Client: This site on bacterial ribonuclease HII mixes greasy side chains with charged ones and exposed loop backbone. How does a nanobody suit all of them?

The target: MEINISKKSVMAVKNQLSDLSLAEQKAWIPILRADERKGIQALAEQIERRLQKVAMEEERLAHMWQIERALQADGYCRIAGTDEAGRGPLAGPVVAAAVILPDNLFLPGLNDSKKINASKREALAARIRAAALSYAIGEVSEAEIDRLNILHAAELAMNRALAALGDFSIVLVDGTNRVDGKYRQKNVIGGDAKSASIAAASILAKVHRDALMLKLDQSYPQYGFAQHKGYGTADHYAAIRRYGPSPCHRKSFKLFQ

The starting nanobody: QVQLVESGGGSVQAGGSLRLSCAASGNDLVLAAKGWFRQGPGKEREGVASIRTFLEEAYYTDSVKGRFTISQDNAKNTIYLQMNSLKPEDTAMYFCAGSVRLISGGLKVDQYDYWGRGTQVTVSS

Structure prediction before any mutation:
Amino acid sequence: MEINISKKSVMAVKNQLSDLSLAEQKAWIPILRADERKGIQALAEQIERRLQKVAMEEERLAHMWQIERALQADGYCRIAGTDEAGRGPLAGPVVAAAVILPDNLFLPGLNDSKKINASKREALAARIRAAALSYAIGEVSEAEIDRLNILHAAELAMNRALAALGDFSIVLVDGTNRVDGKYRQKNVIGGDAKSASIAAASILAKVHRDALMLKLDQSYPQYGFAQHKGYGTADHYAAIRRYGPSPCHRKSFKLFQ
Amino acid sequence: QVQLVESGGGSVQAGGSLRLSCAASGNDLVLAAKGWFRQGPGKEREGVASIRTFLEEAYYTDSVKGRFTISQDNAKNTIYLQMNSLKPEDTAMYFCAGSVRLISGGLKVDQYDYWGRGTQVTVSS
């Protein structure tokens, strides 16, 4: 990019900046601010906002390790996280995941699974599986949900995941769920936004359950499971009225509206 | 896992320049920080330069400041070390390193999780 930009239009300068890394763009801020044109000065402000956004994201990711770091300071060395997916749907299993991550693992974009689009969620899940020291899935079927209730079914799913996880010293649990008393647990309200371990488990559970619902859509295409994942949408209730419940519907739930 | 492969080493006269490259490959891991280290004959491995992937903040050991520049191309999963004004004291095996840990990004060996095999740089007087 030419040092003297006074001969270039605002759009030409913007296009040349877009070819540079963020660090290179940062170096241009004093030159852009010194230009008399307000359009060029606005480019400097745009770069500063992007720099602030990047810094805020890195700080947010660092804050998601605070609970784990505090536990490490208290002597816990293998910290698990667990979370479930699929408590609300009218059909399909409830799924939990359990995970042990390397300390302070860098997972850009990590957040509550519901705040992340499906493509990014799948990419994060792949990164978590590749990086995790251990991970496991627990599933609880529709029939088991009907026999137990959704609260105990979610807890059973977590216990199944934890049983398959291998050794850990403490598990971080989203919300108020209780796992088997043989495990030492710490509950974190809103844990999928506050704990990297819980957020990772939330991603794995959601991705796994969504894949199961896509398979159920192939078996029962009339209900729209590929779109609503079993949740009680208007289209889902209409399909239940038209075709009746399928074998994968949770008979203990209120299926008719 | 991550694999790191260095290239660009070789022999050069004092005052010359070399550019090292390190290509990162491997499954789905993202490196939080990347760095160059060196080990001279009979010496311990020491940090030369590092860069934080997200903020692109660079760090340099004092003996190379102003002469060496670390950079990255995240689209190609590659880092570079531009070495100018080379001195015989810069002669060493140069290693690429990567960290998957968020708080790593300094010049200490124990901050890095993955290492390349190294590329030799020889600076003759």

Consultant: It has to cover the nonpolar patches without leaving polar groups unpartnered. Every structure and binding outcome here comes from a prediction model, not from measurement. Numbering is sequential along each chain, with no antibody scheme. Mutations are always in the binder, and each variant builds on the incumbent, the best design so far.

Client: Will R101→L in CDR3 let the binder engage the target more strongly?

Consultant: No, far less strongly, the model predicts. R101 lies against the target's loop at N104, and with leucine the binder has no reliable placement. A long, charged side chain may suit that polar spot, but the contacts don't establish why the loss is so large.

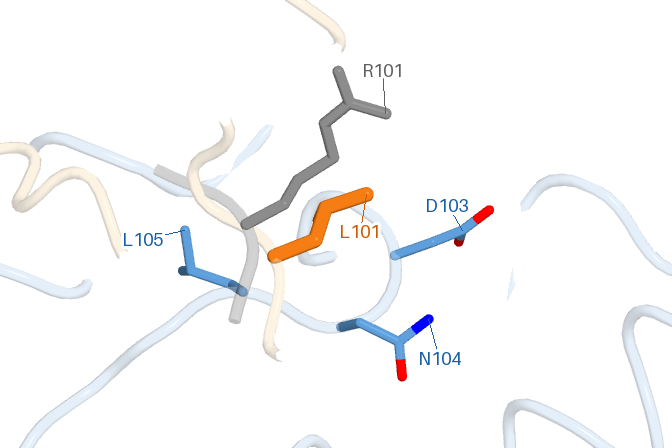
Binder mutation R101→L near target D103, N104 and L105, with the old side chain gray, the new one orange and target residues blue. Here and below, any dashes link polar atoms that lie close in one sampled model; only those that persist from model to model count as bonds in the text.

Client: Is A32→G in CDR1 likely to gain or lose affinity?

Consultant: Likely to lose a great deal. A32 rests its methyl group against target F106, and the glycine variant cannot be positioned with confidence. Removing that methyl plausibly leaves a gap and loosens the loop.

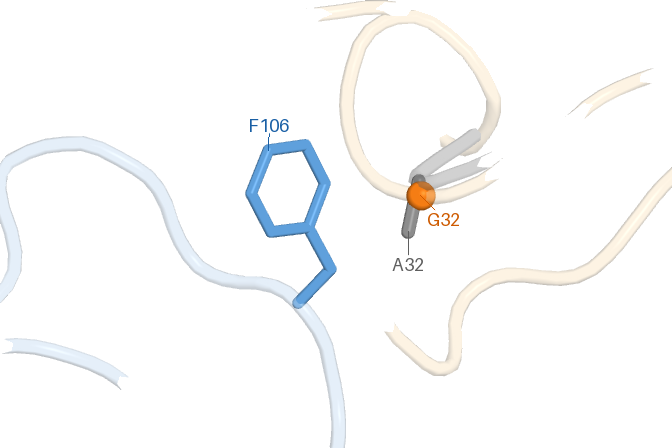
A32→G beside target F106, with the variant laid onto the earlier design's pose.

Client: Does the L102→M variant, in CDR3, still hold onto the target as well as before?

Consultant: Yes, and even better in the prediction. Leucine touches target L61, N104 and F106. Methionine keeps L61, F106 and the backbone hydrogen bond with N104, and trades the packing against N104 for target A62. Its longer, flexible chain seems to reach the helix more easily. This becomes the incumbent.

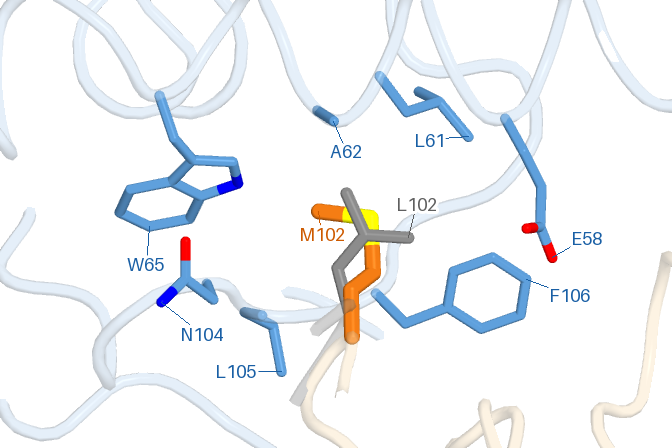
L102→M among target E58, L61, A62, W65, N104, L105 and F106.

Client: Which way does L29→R in CDR1 shift affinity?

Consultant: Sharply downward, by the prediction. L29 sits on target A130 and A131, whereas arginine yields no dependable binding arrangement. Those alanines offer a charge no partner, and nearby target R127 may repel it.

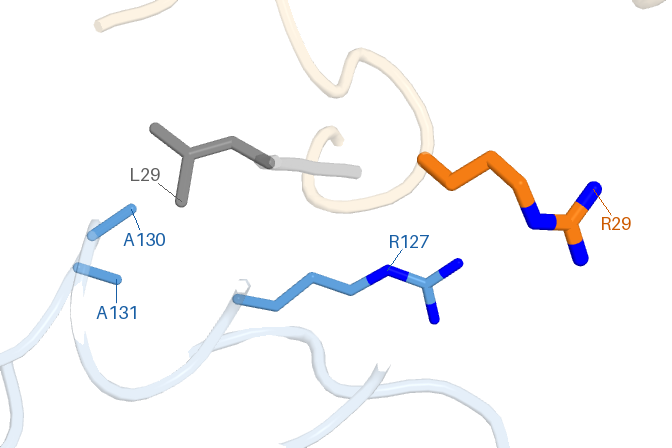
L29→R near target R127, A130 and A131, with the variant laid onto the earlier design's pose.

Client: Does L31→F in CDR1 help or hurt?

Consultant: It is predicted to help. Either side chain only grazes target F106, so direct contact doesn't explain the gain. Elsewhere, binder L55 picks up target L51 and binder M102 loses target A62, so the ring may subtly reshape the binder. F31 is carried forward.

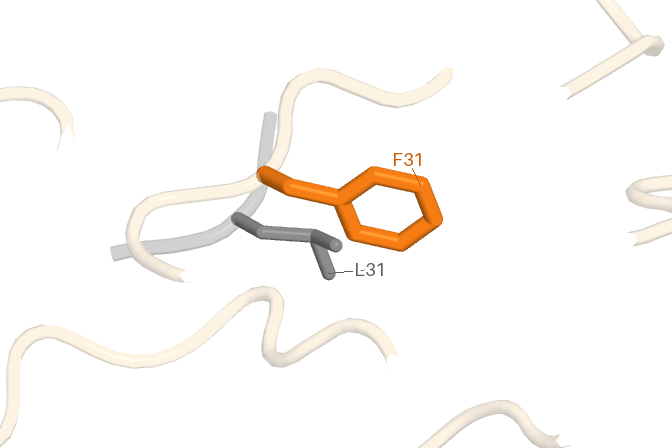
L31→F, with no target residue close enough to be drawn.

Client: Will V100→I with G106→L, both in CDR3, let the binder engage more strongly?

Consultant: Yes, more strongly in the model. Like valine, I100 leans on target L105 and forms a backbone hydrogen bond with target F106. Binder position 106 makes no lasting contact before or after.

Elsewhere, binder L55 gains target A55 and E58, and binder M102 regains target A62. Binder T53 loses target F106, and binder F54 loses target E58 and L61. Extra nonpolar bulk or a stiffer loop could be responsible, but neither mutation can be credited alone. Both enter the incumbent.

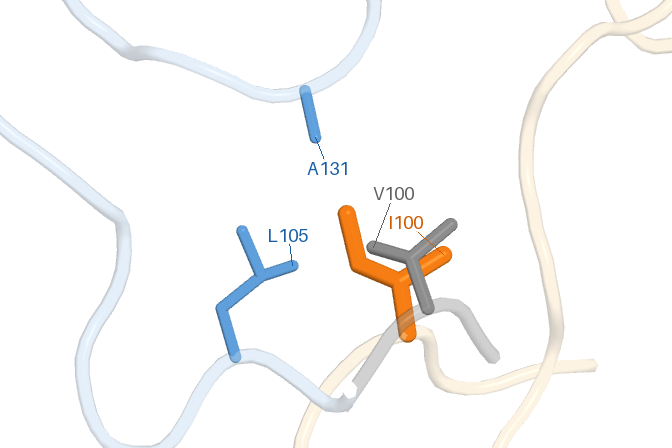
V100→I with target L105 and A131.

Client: Is F54→L in CDR2 likely to gain or lose affinity?

Consultant: Likely neither; affinity probably holds. F54 spans target V54, E57, F106 and P108. Leucine gives up P108 and adds E58, which suggests that a smaller hydrophobic group covers this patch adequately. The incumbent keeps F54.

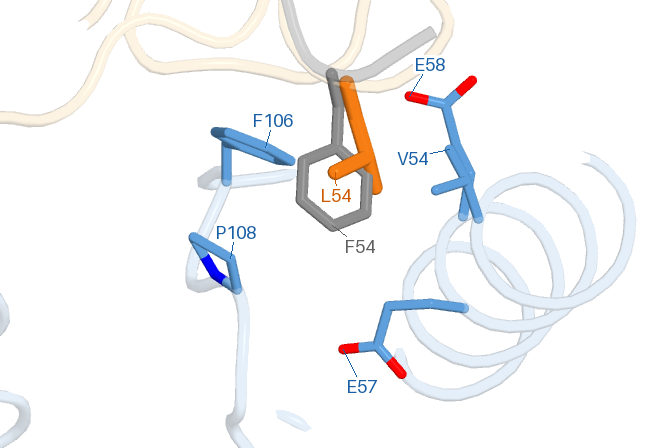
F54→L among target V54, E57, E58, F106 and P108.

Client: Does the R101→N variant hold on as well as before?

Consultant: No, it is predicted to hold on far less well. In the incumbent, R101 runs along target P102, D103 and N104, while asparagine reaches only N104. Polarity alone appears insufficient, and the shorter side chain may cover too little of the loop. R101 stays.

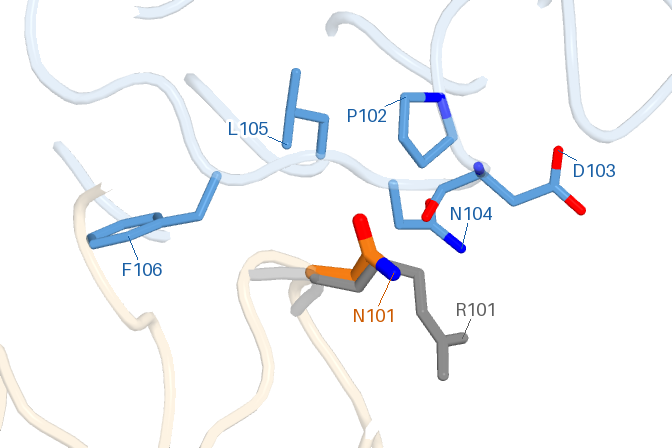
R101→N beside target P102, D103, N104, L105 and F106.

Client: In which direction does E56→A in CDR2 move affinity?

Consultant: Neither direction; it is likely unchanged. E56 hydrogen-bonds to target S21 and the backbone of L22 and A23, and nestles against the latter pair. Alanine merely contacts A23. Those bonds may earn little more than the cost of stripping water from glutamate. The incumbent stands.

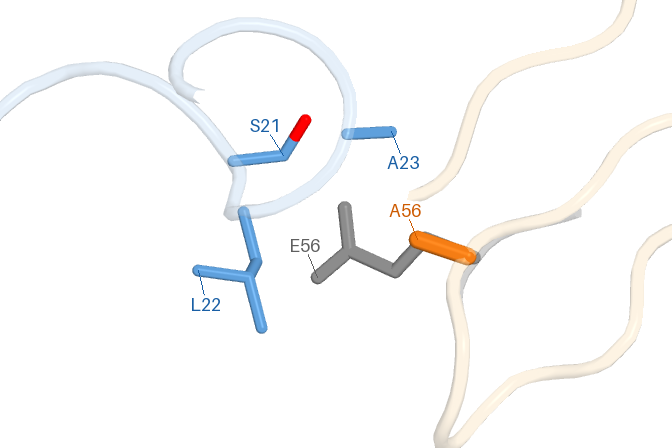
E56→A near target S21, L22 and A23.

Client: Does F54→L together with G105→D in CDR3 help or hurt?

Consultant: Neither, the model says. L54 keeps target F106 and gains E58, but loses V54, E57 and P108. Binder E56 also drops its hydrogen bond to target A23. Binder position 105 has no persistent contact as glycine or aspartate, so the charge probably stays in water. Neither mutation is kept.

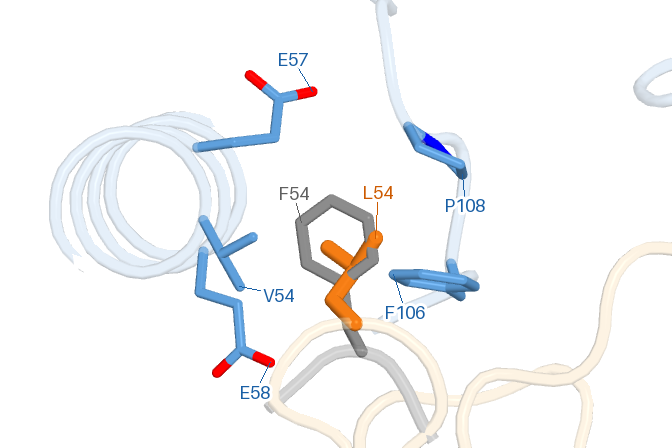
F54→L with target V54, E57, E58, F106 and P108.

Client: Will L55→I in CDR2, paired with G105→D, make the binder engage more strongly?

Consultant: No, about as strongly, as modelled. L55 lies on target V54, A55 and E58, and isoleucine keeps all but A55. Binder D105 again finds no stable partner. This helix face seems indifferent to where the side chain branches, and the incumbent remains.

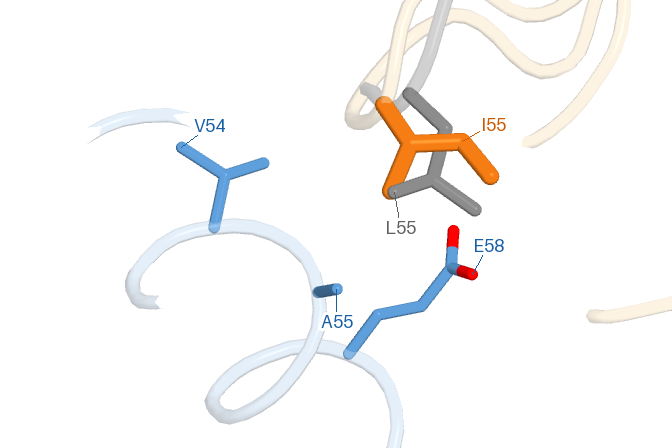
L55→I against target V54, A55 and E58.

Client: Is F54→L combined with R101→L likely to gain or lose affinity?

Consultant: Likely neither. L54 again exchanges target P108 for E58. L101 leaves target P102 and D103, keeps N104 and adds L105, while binder E56 loses its hydrogen bond to target A23.

R101→L is heavily penalized in the starting design, yet tolerated here, perhaps through nonpolar contact with target L105. Several other binder positions differ, so F54→L cannot be singled out as the rescue. Arginine seems not to be strictly required, though the incumbent retains it.

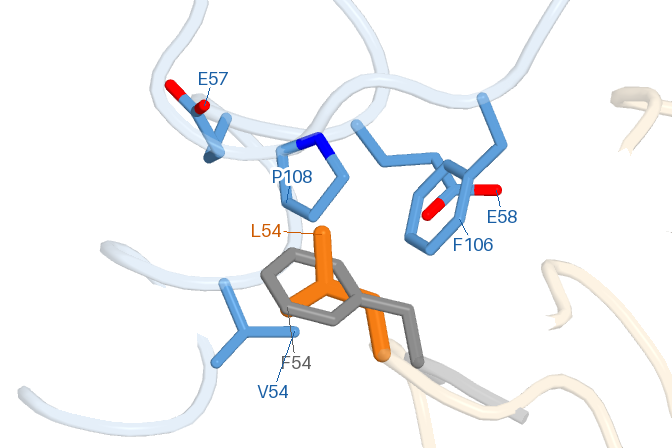
F54→L surrounded by target V54, E57, E58, F106 and P108.

Client: Does the D28→V variant, in CDR1, still hold on as well?

Consultant: Yes, just as well in the prediction. D28 touches target A126. Valine preserves that, and adds packing and a backbone hydrogen bond with target R127. Losing a negative charge near that arginine may offset the new contacts. D28 stays.

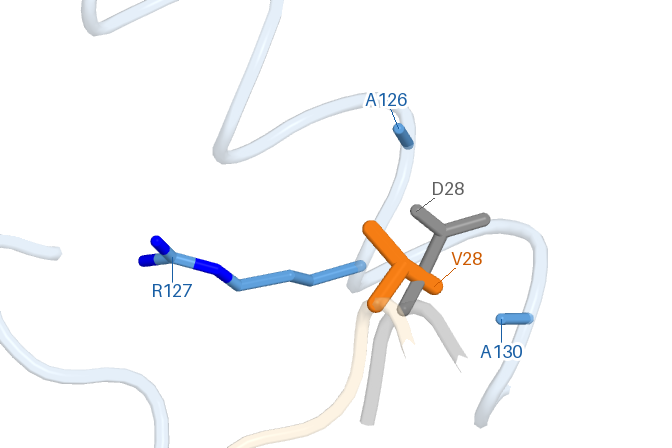
D28→V near target A126, R127 and A130.

Client: Which way does L55→G shift affinity?

Consultant: Neither way; it is likely unchanged. Leucine's contacts with target V54, A55 and E58 give way to faint brushes with L22, A23 and V54. Binder T53 gains target F106 and binder F54 gains target E58 and L61, while binder E56 loses its bond to target A23 and binder M102 loses target A62. The neighbors may compensate by repacking. The incumbent is unchanged.

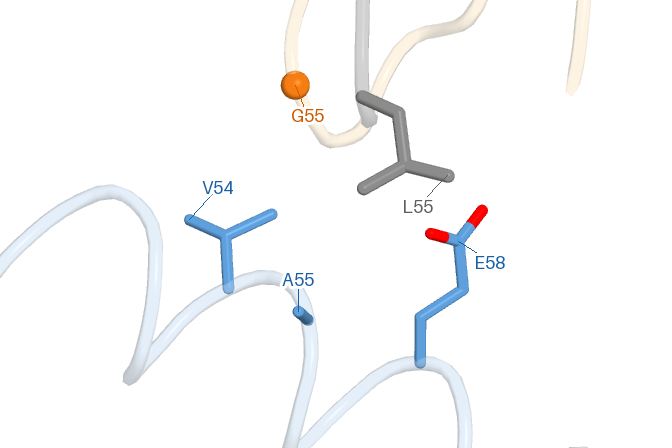
L55→G beside target V54, A55 and E58.

Client: Which design comes out best overall?

Consultant: The one carrying L31→F, V100→I, L102→M and G106→L. It is predicted to bind far better than the start, with a confidently modelled interface.

Its sequence: QVQLVESGGGSVQAGGSLRLSCAASGNDLVFAAKGWFRQGPGKEREGVASIRTFLEEAYYTDSVKGRFTISQDNAKNTIYLQMNSLKPEDTAMYFCAGSIRMISGLLKVDQYDYWGRGTQVTVSS

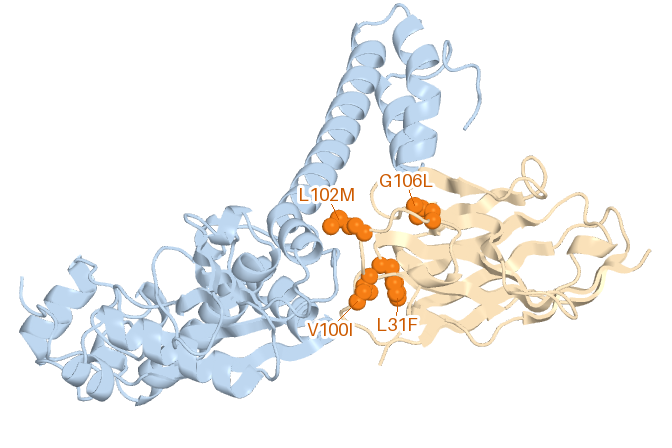
The final complex, target pale blue and binder pale orange, with side chains that differ from the start as orange spheres.

Client: So what does this target want from a binder?

Consultant: The predictions favor nonpolar cover around target F106, supplied by binder V30, A32, F54 and M102, with that methionine also reaching target L61 and A62. Binder I100 and M102 pair their backbones with the target's loop, and binder L29 suits the target's alanine patch. Binder R52 forms a salt bridge with target E58, though no variant probes its worth.

Away from close contact, they favor binder F31, and L106 in company with I100. Arginine is the safest choice at binder position 101, where leucine depends on context. Binder positions 28, 54, 55, 56 and 105 accept the replacements tried, so a visible contact need not be an essential one. The predictions argue against arginine at binder position 29, glycine at 32 and asparagine at 101.